# Designing a minibinder for a Glycomyces DUF222 domain-containing protein

Target, a DUF222 domain-containing protein from Glycomyces: MGQQISLGFDANEREFFARALEESGGPAHVTDALAAFVGFIDAADMVKRCNDIADQVRRDGSIDAADLRRSQLACEILFSSDIHGSGLDWEATTGLSDADAIGLLRRVQVKMLGLRR

Starting binder: MTLRELELETMRLIIDFFIDQGLTDKEILKEFKKPIKYKGSPNIPGRLTREEFKSSAKAIIKELRAQ

Predicted structure:
């Protein structure tokens, strides 16, 4: 168990972040190359770890320090990419509008970057 | 780091990855449609404008392909 960091997300930010990571197991097209780029071992690892991170964040709002950068980058791609993420399907799969989601994404990312010292 | 710097850094990393995957410039720019489209709704202070985002993506592609 590595260093655990409290993310300081409000309820909407926590839900957005967890939901974005869970897209890895849903409509997203996670490849071994994407997983390696983001910082996971392979596609199966990325799907497993993104869901584990989502579960932990929902439970207590914390994350392993080693997961800060890779989960921040993963949620960007899983939200925005038509090729590797939800892309145009985001609203249908999550029920959260693209406009609201981009705002939550940027707020989450700024908070996480402040924690990466 | 500012929100503008975060957007530029993230964009650079993702474009570099897409170039490595063999995407064309058109395909890469298409992948940024969502961040570009929703710049003004809701208005988030400190983000790149739509024009800045698009021009920065093109400049980054040109720079990275020249390496």
């Amino acid at each position: 168990m590595g260093q655990q960091i409290s993310l300081g997300f409000d309820a909407n930010e926590r839900e957005f972040f967890a939901r974005a990571l869970e897209e890895s197991g849903g409509p997203a097209h996670v490849t071994d190359a994407l997983a390696a780029f983001v910082g996971f071992i392979d596609a199966a690892d990325m799907v497993k770890r993104c869901n584990d991170i989502a579960d932990q964040v929902r439970r207590d709002g914390s994350i392993d320090a080693a997961d800060l950068r890779r989960s921040q980058l993963a949620c960007e791609i899983l939200f925005s990419s038509d090729i590797h993420g939800s892309g145009l399907d985001w609203e249908a799969t999550t029920g959260l509008s693209d406009a609201d989601a981009i705002g939550l994404l940027r707020r989450v990312q700024v908070k996480m970057l402040g924690l990466r010292r | 780091m500012t929100l503008r710097e975060l957007e530029l850094e993230t964009m650079r990393l993702i474009i570099d990855f897409f170039i490595d995957q063999g995407l064309t410039d058109k395909e890469i720019l298409k992948e940024f449609k969502k961040p570009i489209k929703y710049k003004g709704s809701p208005n988030i202070p400190g983000r790149l404008t739509r024009e800045e985002f698009k021009s920065s993506a093109k400049a980054i592609i040109k720079e990275l392909r020249a390496q």

Every structure and binding outcome here is a computed prediction, not a measurement.

## Trial 1: L6K, T10V, E31F, Y38F

Binder L6 rests against target Q109 and L113, and T10 against target E76. E31 hydrogen-bonds to target S81 and the D82 backbone, and Y38 to target D98. What follows from replacing all four?

Result: The set is predicted to impair binding greatly, so the starting binder remains the working design. The pose shifts, F31 only grazes target S81, and the other three lose steady contact. Lost hydrogen bonds and packing probably both contribute.

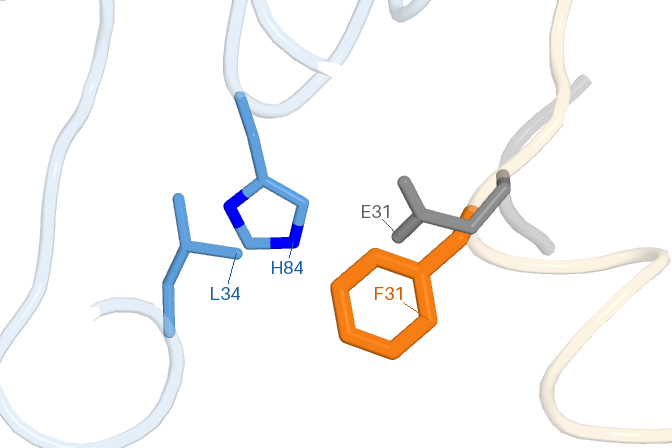
E31F near target L34 and H84, with the old binder overlaid on the new pose, the old side chain gray, the new one orange and target residues blue. Throughout, dashed lines are the polar contacts of just the one model drawn; a bond that most other predictions lack is treated as absent in the text.

## Trial 2: P35R, F53Y

Binder P35 lies against target S80, while F53 just reaches target R106. How do arginine and tyrosine fare there?

Result: Together they are predicted to impair binding severely, and no reliable pose emerges. R35 may be repelled by target R106, but neither substitution is tested alone.

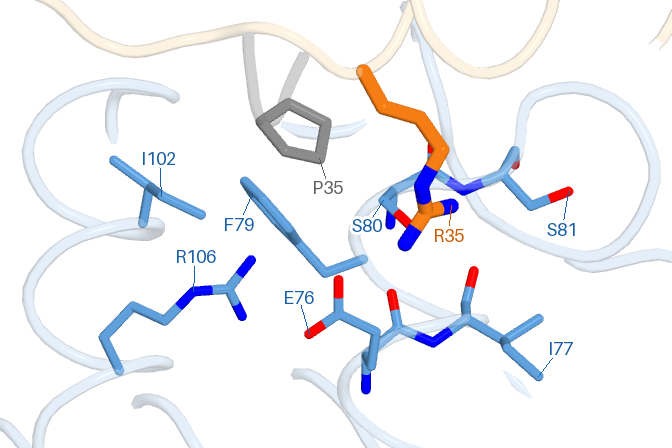
P35R, overlaid on the earlier pose, near target S80, I102 and R106.

## Trial 3: L3W, L13V, I14Y, S41Y

Binder L3 contacts target V110, L13 and I14 share target F37, and S41 brushes target A99 and I102. What do three aromatics and a valine do?

Result: This combination is predicted to impair binding greatly, leaving the binder's placement uncertain. The added bulk may be too much to accommodate.

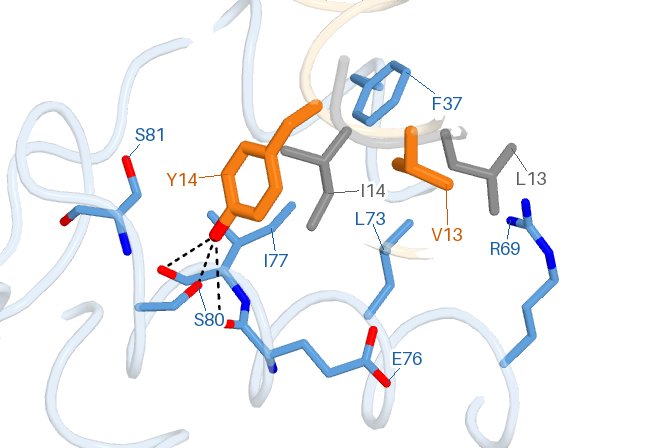
I14Y and L13V near target F37, L73 and I77.

## Trial 4: L3G, S41F

What if binder L3, against target V110, loses its side chain while S41, near target A99 and I102, becomes phenylalanine?

Result: The pair is predicted to impair binding. F41 meets target I102 and R106, but G3 holds no contact and the pose shifts. The new packing may not repay what the binder's N-terminal end loses.

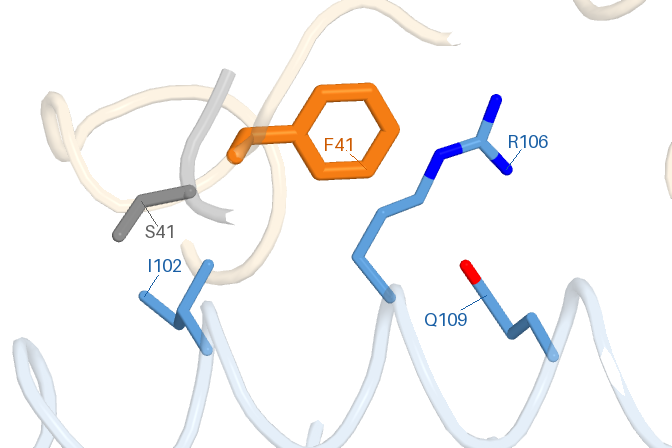
S41F near target I102, R106 and Q109, with the old binder overlaid on the new pose.

## Trial 5: E7Q, P42E

Binder E7 forms a salt bridge with target R106, and loop residue P42 skims target A99. What happens when the negative charge moves from 7 to 42?

Result: The move is predicted to improve binding, and both substitutions enter the working design. Q7 still leans on target R106, while E42 pairs with target R107. That salt bridge may secure the loop, though the credit cannot be divided.

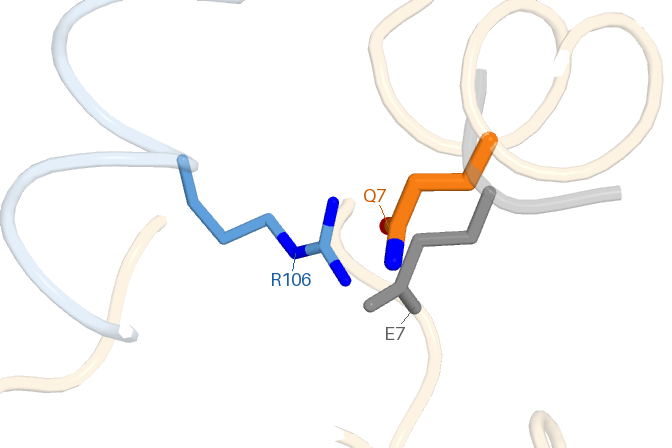
E7Q beside target R106.

## Trial 6: G40F

Binder G40 sits in a loop, lightly touching target A99, I102 and G103. What does phenylalanine do here?

Result: G40F is predicted to impair binding greatly. The binder adopts another pose, where F40 has no lasting partner. The loop probably needs glycine's small size or backbone freedom.

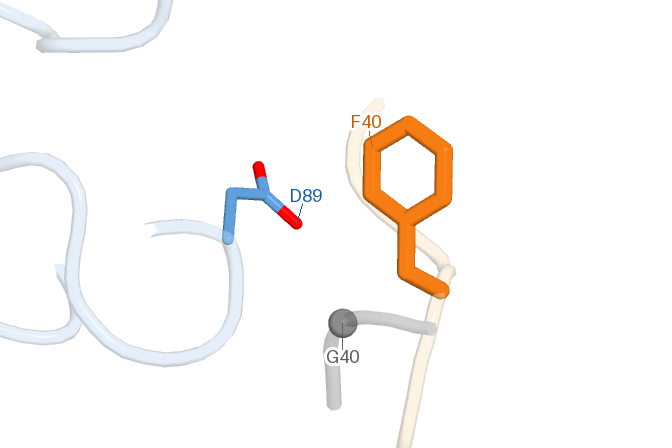
G40F and target D89, with the old binder overlaid on the new pose.

## Trial 7: L13K, F18Y

Binder L13 contacts target F37, and F18 contacts target H84. How does making both more polar play out?

Result: These substitutions are predicted to impair binding sharply. In a different pose, K13 pairs with target E76 and Y18 hydrogen-bonds to the target L34 backbone. Lysine may suit the nonpolar surface around F37 poorly.

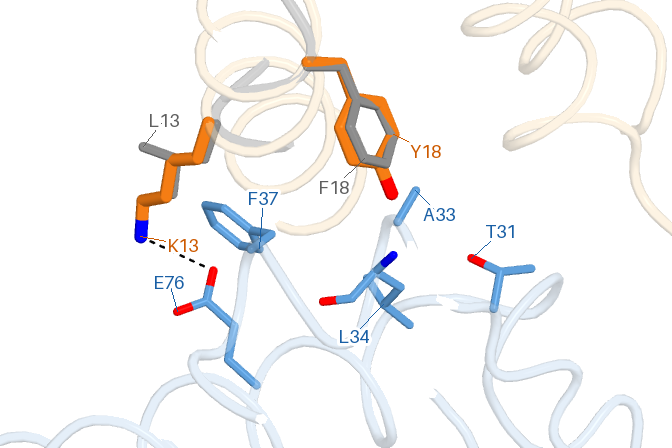
F18Y and L13K near target L34, F37 and E76, with the old binder overlaid on the new pose.

## Trial 8: K33R

Binder K33 makes a salt bridge with target D82. Does the choice of positive residue matter?

Result: Arginine is predicted to improve binding and joins the working design. The salt bridge persists, so the contacts alone do not explain the gain. Arginine's broad guanidinium group may engage the carboxylate better.

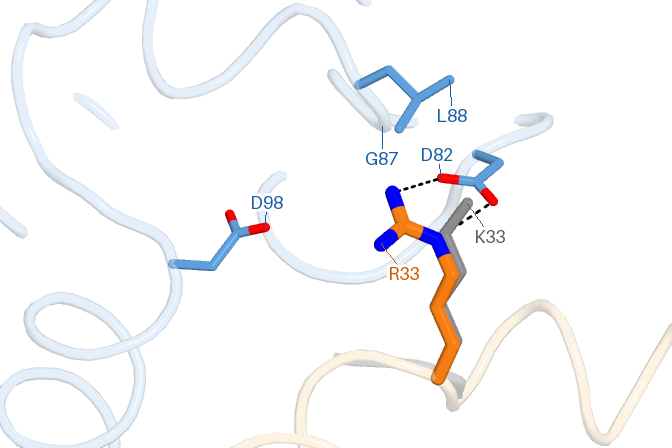
K33R near target D82, G87, L88 and D98.

## Trial 9: P35N

Binder P35 now rests against target I102. What does asparagine change?

Result: Predicted binding stays about level, and proline is retained. N35 hydrogen-bonds to target R106, but binder Q7 and T10 lose contacts, perhaps cancelling the benefit.

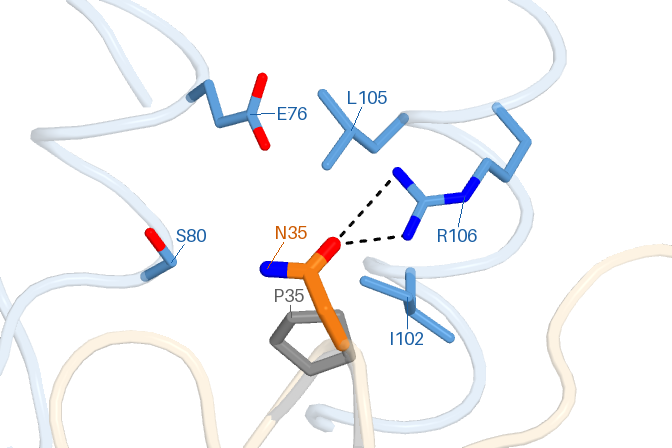
P35N near target S80, I102 and R106.

## Trial 10: L3I, E9Y, L23I, E31H

Binder L3 and L23 touch target V110 and I83, respectively. E9 pairs with target R116, and E31 hydrogen-bonds along target S80 to I83. What comes of changing all four?

Result: The group is predicted to impair binding greatly. Both isoleucines keep their partners and Y9 bonds to target R69, but the R116 salt bridge and position 31's hydrogen bonds vanish. Those polar losses are plausible causes.

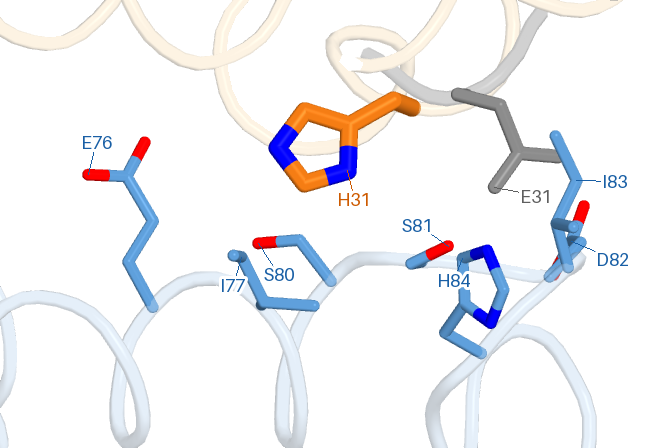
E31H beside target S80, S81, D82 and I83.

## Trial 11: R47Q

Binder R47 lies close to target R106, another positive charge. What does neutralizing it do?

Result: R47Q is predicted to leave binding essentially unchanged and is set aside. Q47 hardly reaches target R106, and binder F18 and P35 lose contacts. Any repulsion relieved seems small or offset.

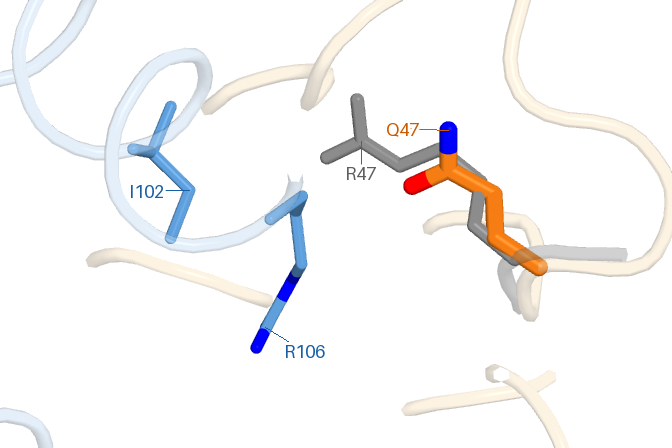
R47Q near target I102 and R106.

## Trial 12: M1I, F17L, Y38F, I44L

Binder M1 touches target L113, and F17 nestles among target A33, L34, F37, I77 and H84. Y38 covers target D98 and A99, and I44 meets target R106 and R107. How do four conservative swaps fare?

Result: They are predicted to impair binding severely, with no dependable pose. Shrinking the well-surrounded F17 is one suspect, but nothing isolates it.

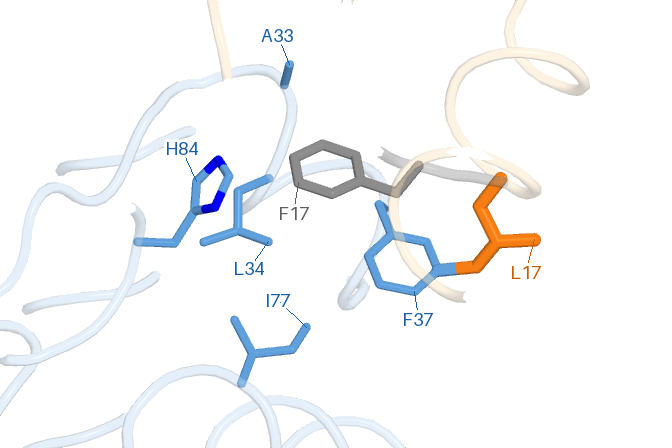
F17L among target A33, L34, F37, I77 and H84.

## Trial 13: I44S

Binder I44 lies against target R106 and R107. What happens with a small polar residue instead?

Result: Serine is predicted to impair binding. The binder settles differently, with S44 hydrogen-bonding to target D98. Isoleucine probably steadies the loop against the arginines' nonpolar stems.

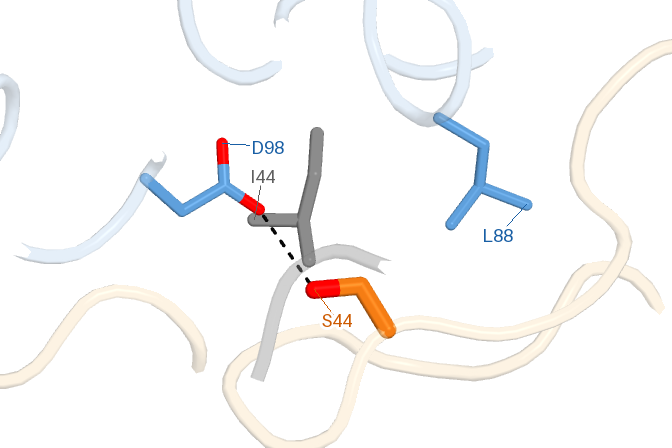
I44S near target L88 and D98, with the old binder overlaid on the new pose.

## Trial 14: F18Y, P35N, K39Q, R47Q

Binder F18 contacts target I77 and H84, P35 and more loosely K39 touch target I102, and R47 neighbors target R106. What is the joint effect?

Result: The four are predicted to improve binding and are carried forward. N35 and Q39 both hydrogen-bond to target R106, while Y18 and Q47 make only glancing contact. Replacing two positive charges near that arginine plausibly helps. Since P35N and R47Q were each neutral alone, the gain probably involves K39Q, F18Y or the combination.

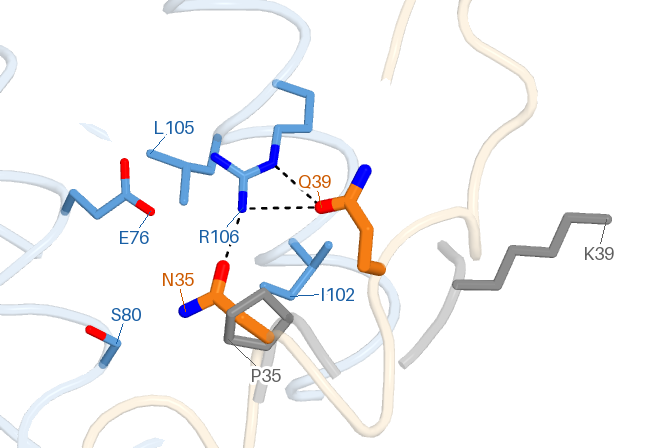
P35N and K39Q near target I102, L105 and R106.

## Trial 15: L13A, K30N, S41L, E42P

Binder L13 touches target F37, and K30 grazes target D82. S41 hydrogen-bonds to the target A99 backbone, and E42 pairs with target R107. How do these replacements fare?

Result: They are predicted to impair binding greatly. A13 still reaches target F37 and N30 bonds to target D82, but the loop loses its bonds to A99 and R107. Losing the salt bridge is a likely contributor.

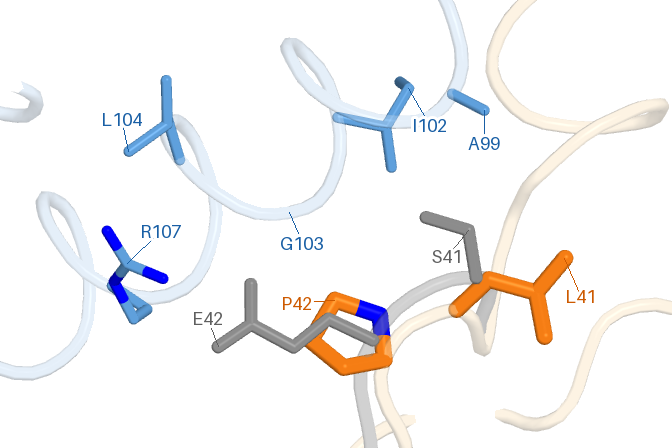
E42P and S41L near target A99, G103 and R107.

## Trial 16: L13Y, F17Y

Binder L13 and F17 share target F37, with F17 also covering target A33 and L34. What do two tyrosines do?

Result: The pair is predicted to impair binding markedly. Y13 spreads over target L34, F37 and I77, while Y17 loses steady contact. The rings may compete for space, or Y17's hydroxyl may suit this nonpolar patch poorly.

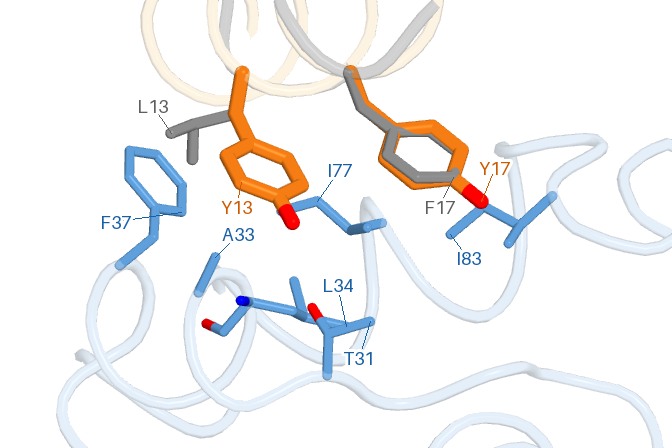
F17Y and L13Y near target A33, L34 and F37, with the old binder overlaid on the new pose.

## Trial 17: F17W, K34N, Y38N, I44Y

Binder K34 pairs with target D98 and hydrogen-bonds to target S86 and the F79 and G87 backbones. F17 sits at target F37, Y38 at target D98, A99 and I102, and I44 at target R106 and R107. What if all four change?

Result: This variant is predicted to impair binding greatly. W17 and N38 keep their partners, Y44 holds only target R107, and N34 loses the whole polar network. Asparagine, short and uncharged, probably cannot stand in for that lysine.

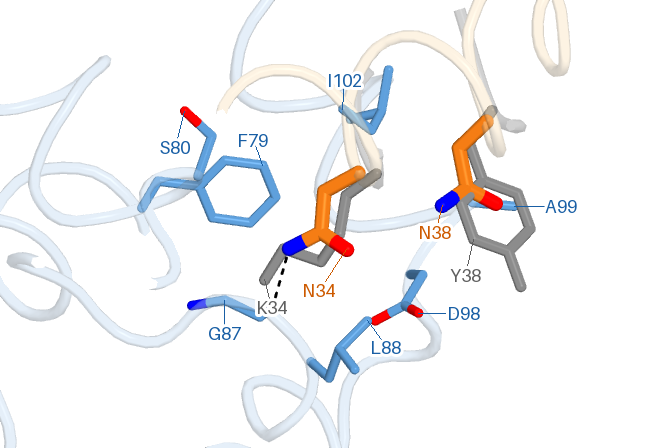
K34N and Y38N near target F79, G87, D98 and I102.

## Trial 18: Q39N

Binder Q39 hydrogen-bonds to target R106. What does shortening it by one carbon do?

Result: Q39N is predicted to impair binding. The hydrogen bond survives, but binder Q7 loses target R106 and K34 loses target S80. The shorter reach may force small adjustments across the interface.

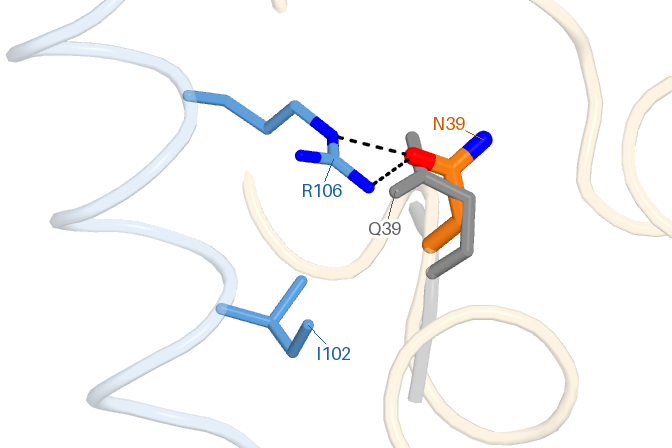
Q39N near target I102 and R106.

## Trial 19: L13S, S41R

Binder L13 contacts target F37, and S41 bonds to the target A99 backbone. How do serine and arginine compare?

Result: Predicted binding is about the same, so the working design stands. S13 still touches target F37, while R41 has no steady partner. Neither original side chain appears essential, though opposing effects could cancel.

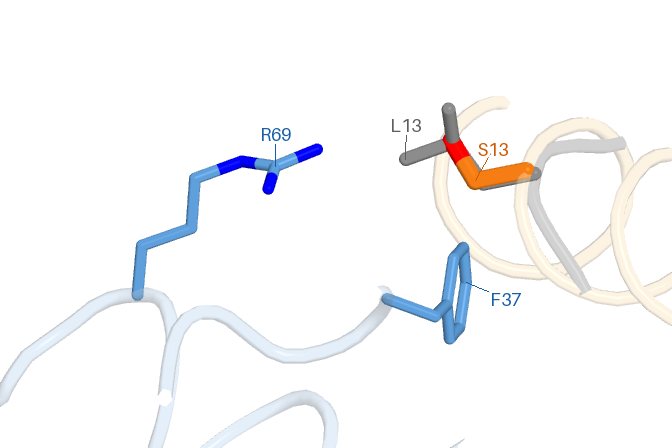
L13S near target F37 and R69.

## The final design

The best design comes from trial 14 and carries E7Q, F18Y, K33R, P35N, K39Q, P42E and R47Q. It is predicted to bind far better than the starting binder, with a confidently modelled interface.

Final binder: MTLRELQLETMRLIIDFYIDQGLTDKEILKEFRKNIKYQGSENIPGQLTREEFKSSAKAIIKELRAQ

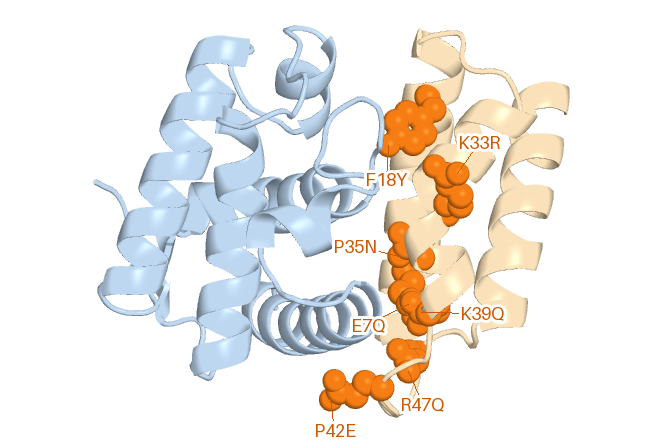
The final complex, with the target pale blue, the binder pale orange and side chains that differ from the start as orange spheres.

## What this target wants

The predictions favor a nonpolar face on the binder's first helix, with I14 and F17 against the target patch around L34, F37 and I77, and M1, L3 and L6 against target V110 and L113. On the second helix, they favor E31 hydrogen-bonding along target S81 to I83, arginine at 33 for target D82, and K34 and Y38 at target D98. Apart from position 33, this evidence comes from contacts and grouped substitutions.

Near target R106, the models prefer neutral amides, notably glutamine over asparagine at binder position 39. The binder's loop does best with glycine at 40, glutamate at 42 facing target R107, and isoleucine at 44. Positions 13, 41 and 47 tolerate some change.

The predictions argue against bulk at binder position 40, serine at 44, crowding the first helix with larger aromatics, and giving up the polar networks of E31 and K34.